An isoleucine on a short strand, flanked by a lysine on one side and a proline-bearing loop on the other, marked the site studied here on an HTH marR-type domain-containing protein from Cellvibrionaceae. The binder was a helical miniprotein of 70 residues. All structures and binding effects described below were computed, and none was measured.

Target sequence: MCEKYMKVDFESLPILLQKARESVVLAARQTLSNFELTEQQWRVIRTTYLNGELNAQTLASQSAILGPSLSRILNRLEQDGILLRKISPGDQRELVISLSAKGKRLHQKVQPKVQANYDELSSKLSNNKISQLVGLLDDVIAIDQ

Starting binder sequence: SEEERAKVRAEFYQGGLYQEFAREVLALPDRAELIARLNAAKEQIDRDIEEGKGEFTEESIRDRLAAALQ

Predicted complex (target, then binder):
């Protein structure tokens, strides 16, 4: 009976996902503003830190930032001395991106505070609900792979 | 002046001057040494900008990048 009443409105799903994302990042955005960082800039810094070194295509994919927005973020973070771009020494016909020493220190300072924001959010949901949500989101992402 | 330095800093990173030279180097068939030279020049320019050192005009920075490729 309940399954018969669970008619999905796929046209509203994109809005619901956007609202859910905004709720997830709300506290982190406030924390990041104290460091003069946007949430998109933080995704770039964190993704670069975790990879050590990567090209822009991989960074766009892993940080979920569209190419034009990513280009502007990279230019600004390089201007601020947070990241570096140079031709790959391995002759791969592409630029590679990494964090500067300043960028690594900024990551070390900010990461625990942002993690505390997400730890508080997760304490308001059960681990079971979080695992279910992540699994469903992974399934959605995999549809066109 | 400090305003002129801010303009050059912005033009270097926002205007893609290093990327312009990088595209030229990447078009060459035997480029490994030129890559190393250009990257070294960029690293020094990055340091100079961060430390507020050196003469900062678009021409002077362009000349430094071009010199690395000679």
């Amino acid at each position: 009976m309940c399954e018969k009443y669970m008619k999905v409105d796929f046209e509203s799903l994109p809005i619901l996902l956007q609202k859910a994302r905004e709720s997830v990042v709300l506290a982190a955005r406030q924390t990041l503003s104290n460091f003069e960082l946007t949430e998109q800039q933080w995704r770039v810094i964190r993704t670069t830190y975790l990879n050590g070194e990567l090209n822009a295509q991989t960074l766009a994919s892993q940080s979920a930032i569209l190419g034009p927005s990513l280009s502007r973020i990279l230019n600004r973070l390089e201007q601020d001395g947070i990241l570096l771009r140079k031709i790959s020494p391995g002759d791969q016909r592409e630029l590679v991106i990494s964090l500067s020493a300043k960028g690594k220190r900024l990551h070390q300072k900010v990461q625990p505070k942002v993690q505390a924001n997400y730890d508080e959010l997760s304490s308001k949901l059960s681990n079971n609900k979080i695992s279910q949500l992540v699994g469903l989101l992974d399934d959605v992402i995999a549809i066109d792979q | 002046s400090e305003e002129e330095r801010a303009k050059v800093r912005a033009e270097f990173y926002q205007g893609g001057l290093y990327q312009e030279f990088a595209r030229e180097v990447l078009a060459l068939p035997d480029r490994a040494e030129l890559i190393a030279r250009l990257n070294a020049a960029k690293e020094q320019i990055d340091r100079d900008i961060e430390e507020g050192k050196g003469e900062f005009t678009e021409e002077s920075i362009r000349d430094r990048l071009a010199a690395a490729l000679q």

In the starting model, binder residues Y18, A22, V25, L26 and I35 gathered around that isoleucine, target I87. The binder's first helix lay against target N75, E78 and Q79, while its third ran past the strand at target R85 and K86.

The first candidate carried L26Y, in the binder's second helix, where leucine had rested against target I87 and R93. The edit was predicted to be beneficial and was kept. The pose shifted, with the tyrosine contacting target I87, P89, D91 and Q92 and hydrogen-bonding to the backbone of S88, D91 and Q92. Binder I35 gained target P89 and binder D46 reached target L84, while the first helix lost some contacts with target N75 and Q79. The benefit may have come as much from this repositioning as from the tyrosine itself.

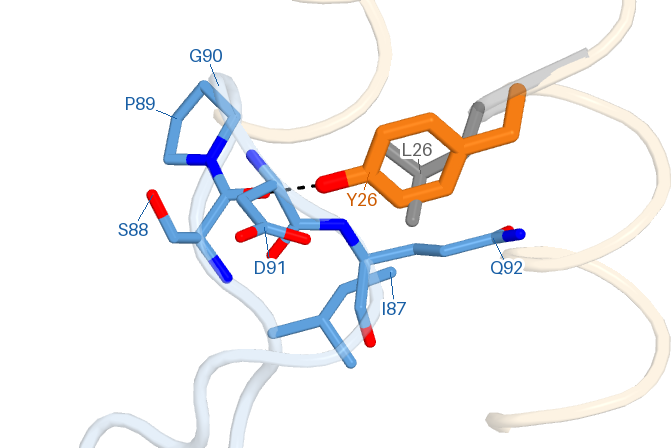
Binder edit L26Y beside target I87 to Q92, with the old side chain in gray (overlaid on the new pose), the new one in orange and target residues in blue. These views use one predicted model apiece and draw its polar contacts as dashes; a bond that most other predictions lack is treated as absent in the text.

Q14R+I35L+A40D followed. Binder Q14 had lain against target Q79 and bonded to the backbone of N75, I35 had touched target I87 and P89, and A40 had no persistent partner. The combination brought a large predicted loss and was set aside. The binder could no longer be placed reliably, and this result alone could not assign the damage to any one edit.

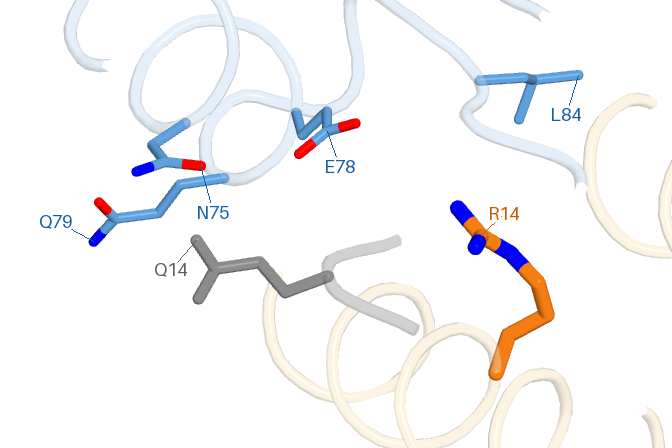
Binder edit Q14R near target N75, E78, Q79 and L84.

I35L was then tried alone, changing the third-helix isoleucine that sat against target I87 and P89. A predicted gain resulted, and the edit joined L26Y. Leucine kept both contacts and added target Q92, although binder A22 and Y26 left target I87 and Y26 lost its bond to the S88 backbone. Leucine branches farther from the main chain than isoleucine, which may have fitted its hydrophobic bulk better to the loop.

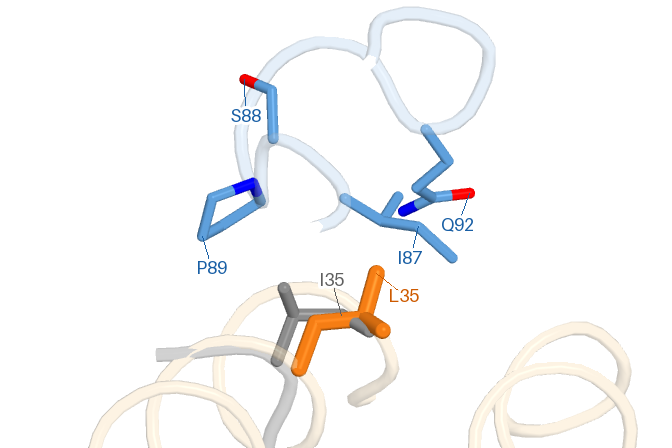
Binder edit I35L with target I87, S88, P89 and Q92.

R31L replaced a third-helix arginine that both leaned on target Q92 and hydrogen-bonded to it. It was predicted to be strongly deleterious, and no dependable pose emerged. Leucine is shorter and has no side-chain donor, so this edge of the interface probably depended on arginine's reach or polar tip.

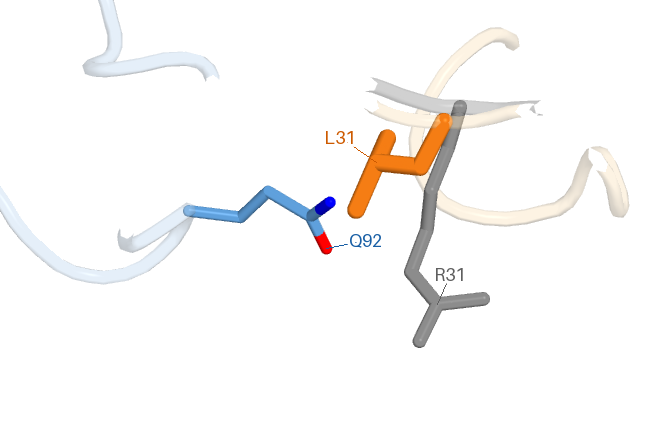
Binder edit R31L beside target Q92.

Farther along that helix, N39Y altered an asparagine that lay against target K86 and hydrogen-bonded to the backbone of I87. The predicted loss was large, with the binder's placement left uncertain. A compact amide can meet a strand's backbone at close range, and a much larger side chain probably could not keep that geometry.

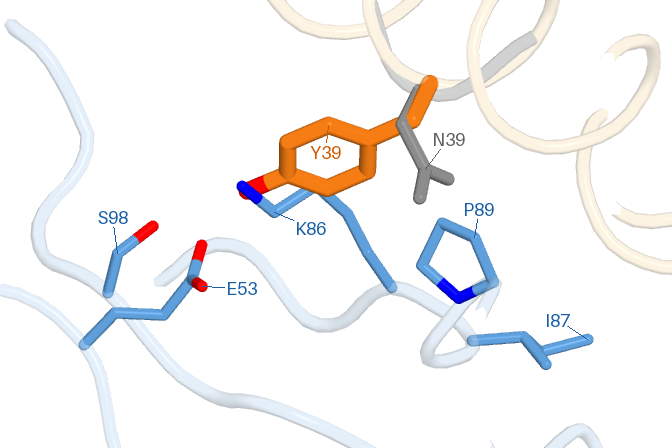
Binder edit N39Y among target E53, K86, I87, P89 and S98.

The next candidate combined A10T+A36F+D46N. Binder A10 had only grazed target Q79, as A36 had target P89, whereas D46 contacted target L84 and S100 and bonded to the backbone of A101. Together the edits were predicted to be highly deleterious, and the complex was poorly defined. Crowding at either alanine site or removal of the aspartate's charge could have been responsible, but the effects were not separated.

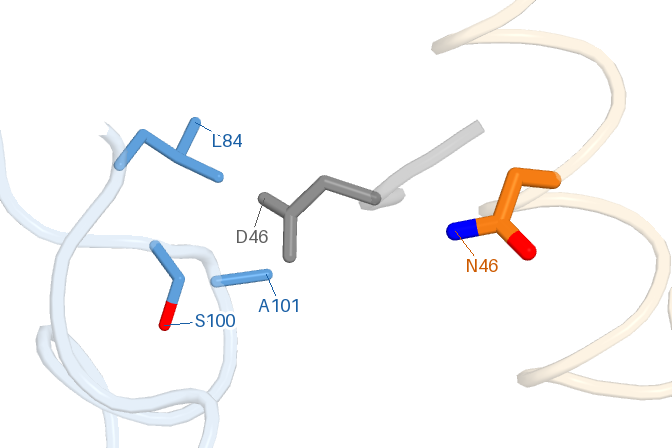
Binder edit D46N with target L84, S100 and A101.

E43R reversed the charge of a third-helix glutamate that formed a salt bridge with target K86 but also sat near the like-charged target E53. A large predicted loss followed, without a trustworthy pose. The attraction to K86 apparently mattered more than any repulsion from E53, and arginine would have set one positive charge against another.

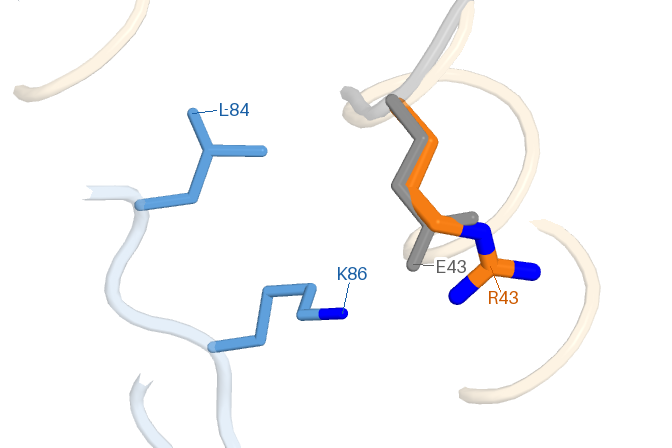
Binder edit E43R near target L84 and K86.

N39R returned to the binder asparagine that touched target K86 and bonded to the I87 backbone. This edit was predicted to be severely deleterious and gave no settled arrangement. Arginine can donate hydrogen bonds, but like tyrosine it is far longer than asparagine, which suggested that size was the shared problem.

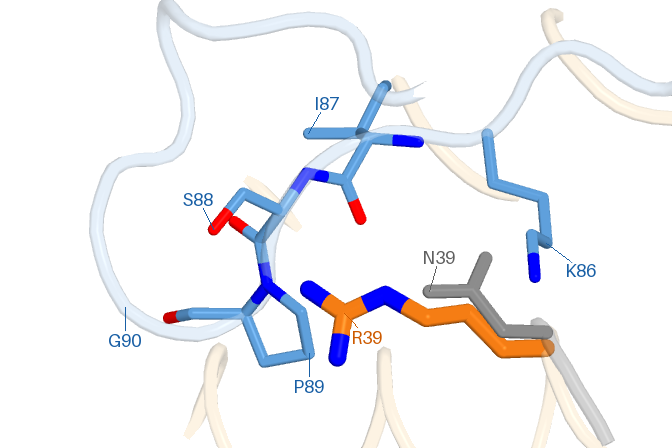
Binder edit N39R beside target K86 to G90.

E50D shortened a third-helix glutamate that lay against target A101, K102 and R105 and formed a salt bridge with R105. Despite the small chemical change, the predicted loss was large and the binding mode unresolved. Charge alone was evidently insufficient, and aspartate may have been too short to cover this target helix.

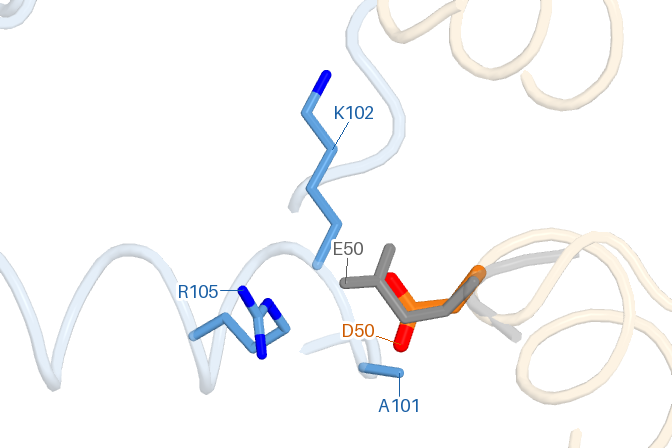
Binder edit E50D facing target A101, K102 and R105.

In the binder's second helix, Y18D replaced a tyrosine that rested on target K86 and I87 and hydrogen-bonded to the I87 backbone. The candidate was predicted to be strongly deleterious, and its position could not be established. Although aspartate might seem a good partner for K86, it probably lacked the surface and reach of the phenolic ring.

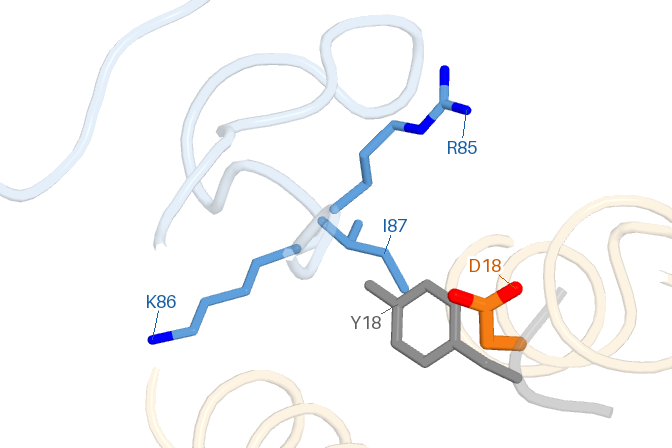
Binder edit Y18D with target R85, K86 and I87.

Q14E put a negative charge on the first helix, where glutamine now touched only target Q79. The result was a large predicted loss, with no reliable model of the complex. Glutamate preserves glutamine's shape but cannot donate a hydrogen bond, although the one modest contact did not explain so large an effect.

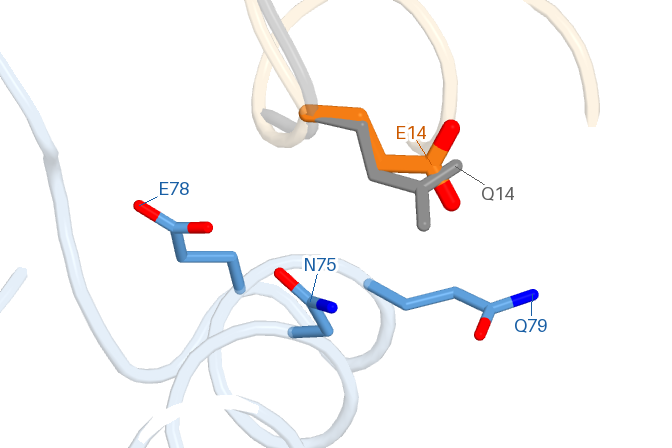
Binder edit Q14E near target N75, E78 and Q79.

Q14F exchanged the same glutamine, still against target Q79, for an aromatic ring. It too was predicted to be highly deleterious and left the pose in doubt. A rigid, nonpolar group may have been ill suited to this polar stretch of target helix.

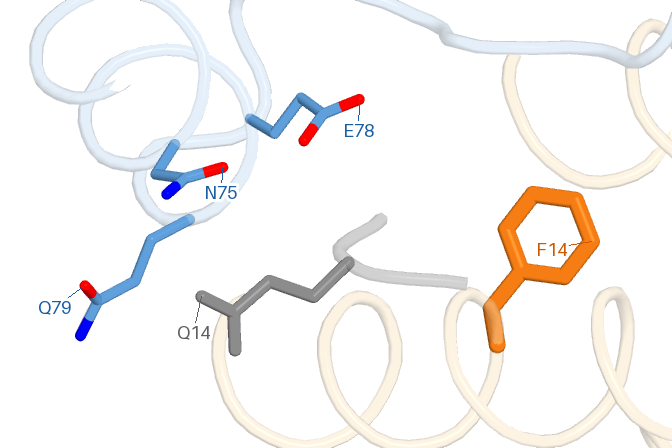
Binder edit Q14F beside target N75, E78 and Q79.

With Y18L, a smaller hydrophobic residue took the place of the tyrosine that covered target K86 and I87 and bonded to the strand's backbone. A large loss was predicted, and the binder found no well-supported position. The leucine and aspartate results together suggested a need for the ring, its hydroxyl or both.

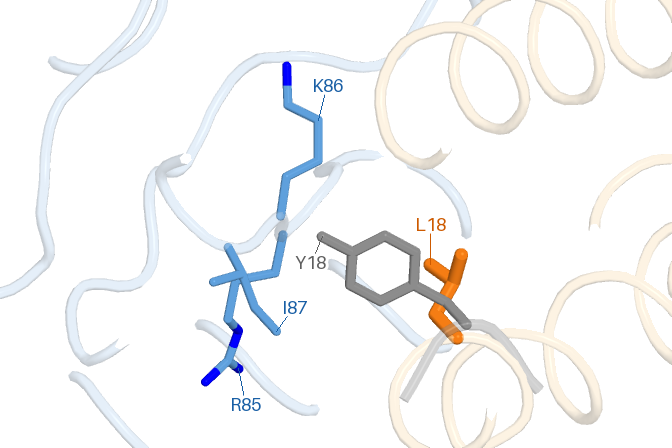
Binder edit Y18L with target R85, K86 and I87.

R31E placed an acid where binder arginine had contacted and hydrogen-bonded to target Q92. The edit was predicted to be severely deleterious, again without a secure pose. Glutamate is polar, but it shares leucine's shorter reach and inability to donate a hydrogen bond, either of which could account for both results.

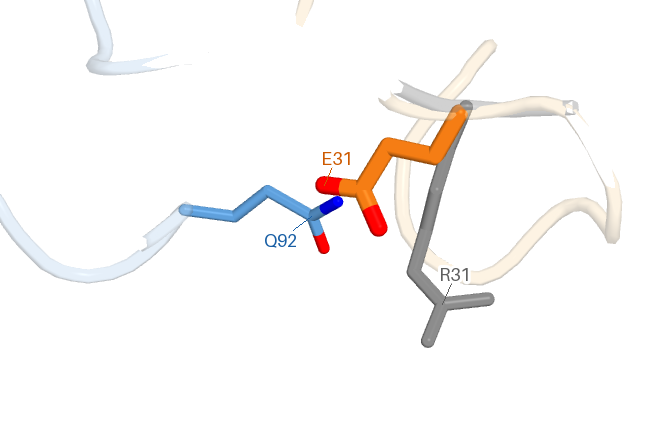
Binder edit R31E beside target Q92.

Q14R was next made singly, replacing the glutamine that touched target Q79. The predicted loss was large, and the placement remained undetermined. This edit could therefore have accounted for the earlier result with Q14R+I35L+A40D, leaving the effect of A40D unknown. The contacts did not reveal why acidic, aromatic and basic replacements had all fared poorly here.

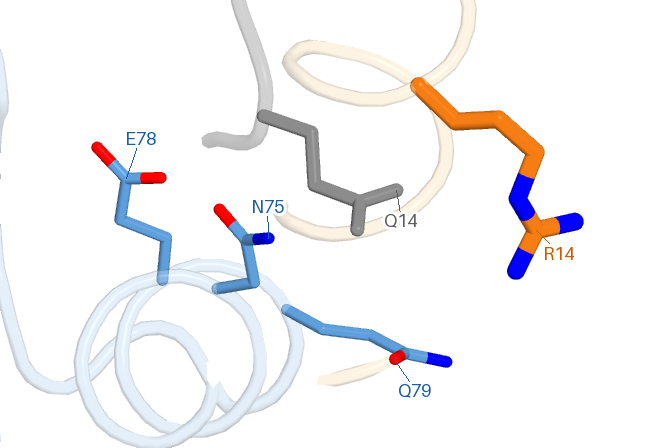
Binder edit Q14R facing target N75, E78 and Q79.

E50Y substituted an aromatic residue for the glutamate that lay on target A101, K102 and R105 and paired with the charge of R105. It was predicted to be beneficial, so the best design so far became L26Y+I35L+E50Y. Tyrosine gave up the salt bridge yet packed against all three residues. Its ring probably covered the alanine and the aliphatic stems of the lysine and arginine. Taken with E50D, this implied that reach and surface mattered more than negative charge.

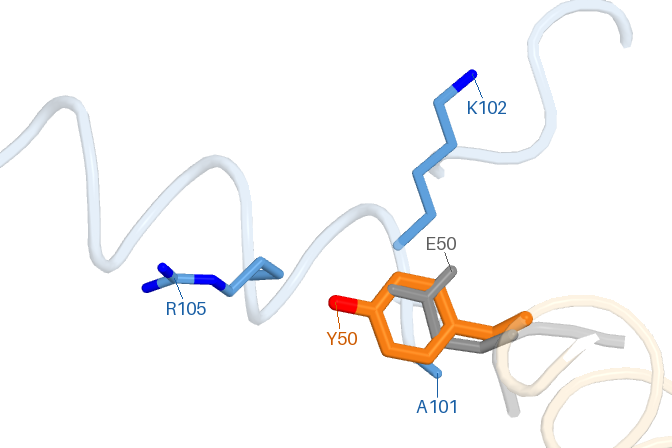
Binder edit E50Y against target A101, K102 and R105.

Q14K+Y26L+A27K introduced two lysines and restored the original leucine at position 26. Binder Q14 had touched target Q79, Y26 had contacted target Q92 and bonded to its backbone, and A27 had no lasting partner. The set yielded a predicted gain and was retained. Binder K14 only brushed target E78 and Q79, L26 kept the Q92 contact without the hydrogen bond, and K27 made no regular contact. These contacts did not explain the gain, and no single edit could be credited. The result did show that tyrosine at 26 was dispensable in this setting, and that lysine could be accommodated at 14 where arginine alone had not been.

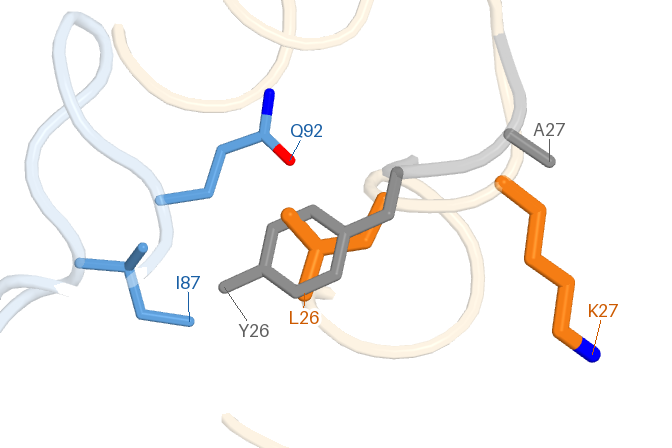
Binder edits Y26L and A27K near target I87 and Q92.

That candidate was the best design overall, differing from the start by Q14K+A27K+I35L+E50Y. It showed a large predicted gain over the starting binder, and its interface was modelled with confidence.

Final binder sequence: SEEERAKVRAEFYKGGLYQEFAREVLKLPDRAELLARLNAAKEQIDRDIYEGKGEFTEESIRDRLAAALQ

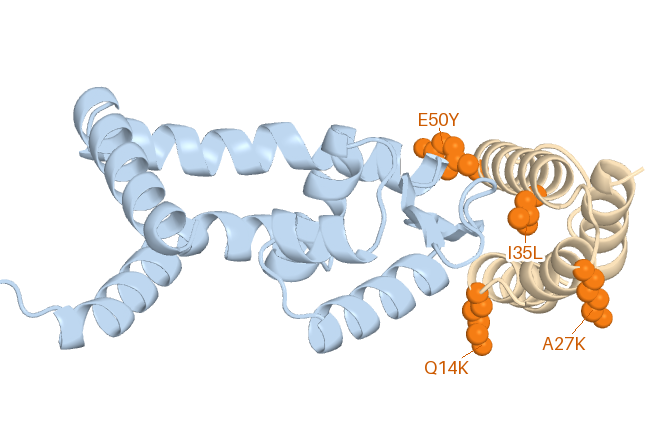
The whole final complex, with the target in pale blue, the binder in pale orange and the side chains that differ from the start as orange spheres.

The predictions favored a binder anchored on the target strand from L84 to I87. Tyrosine at binder position 18 and a compact amide at 39 both met the I87 backbone, while an acid at 43 paired with target K86. Binder Y13, K42 and D46 added contacts along the strand, although none was tested alone. At the target loop bearing P89 and Q92, the models preferred leucine to isoleucine at 35 and a long, basic arginine at 31, and accepted either leucine or tyrosine at 26. At the other end of the site, target A101, K102 and R105 were best served by a broad aromatic side chain at 50.

The predictions disfavored removing the tyrosine at 18, enlarging 39, reversing the charge at 43, shortening 50, or placing leucine or glutamate at 31. Position 14 was sensitive despite its few contacts, rejecting glutamate, phenylalanine and arginine, so the supported choices there were glutamine or, alongside L26 and K27, lysine.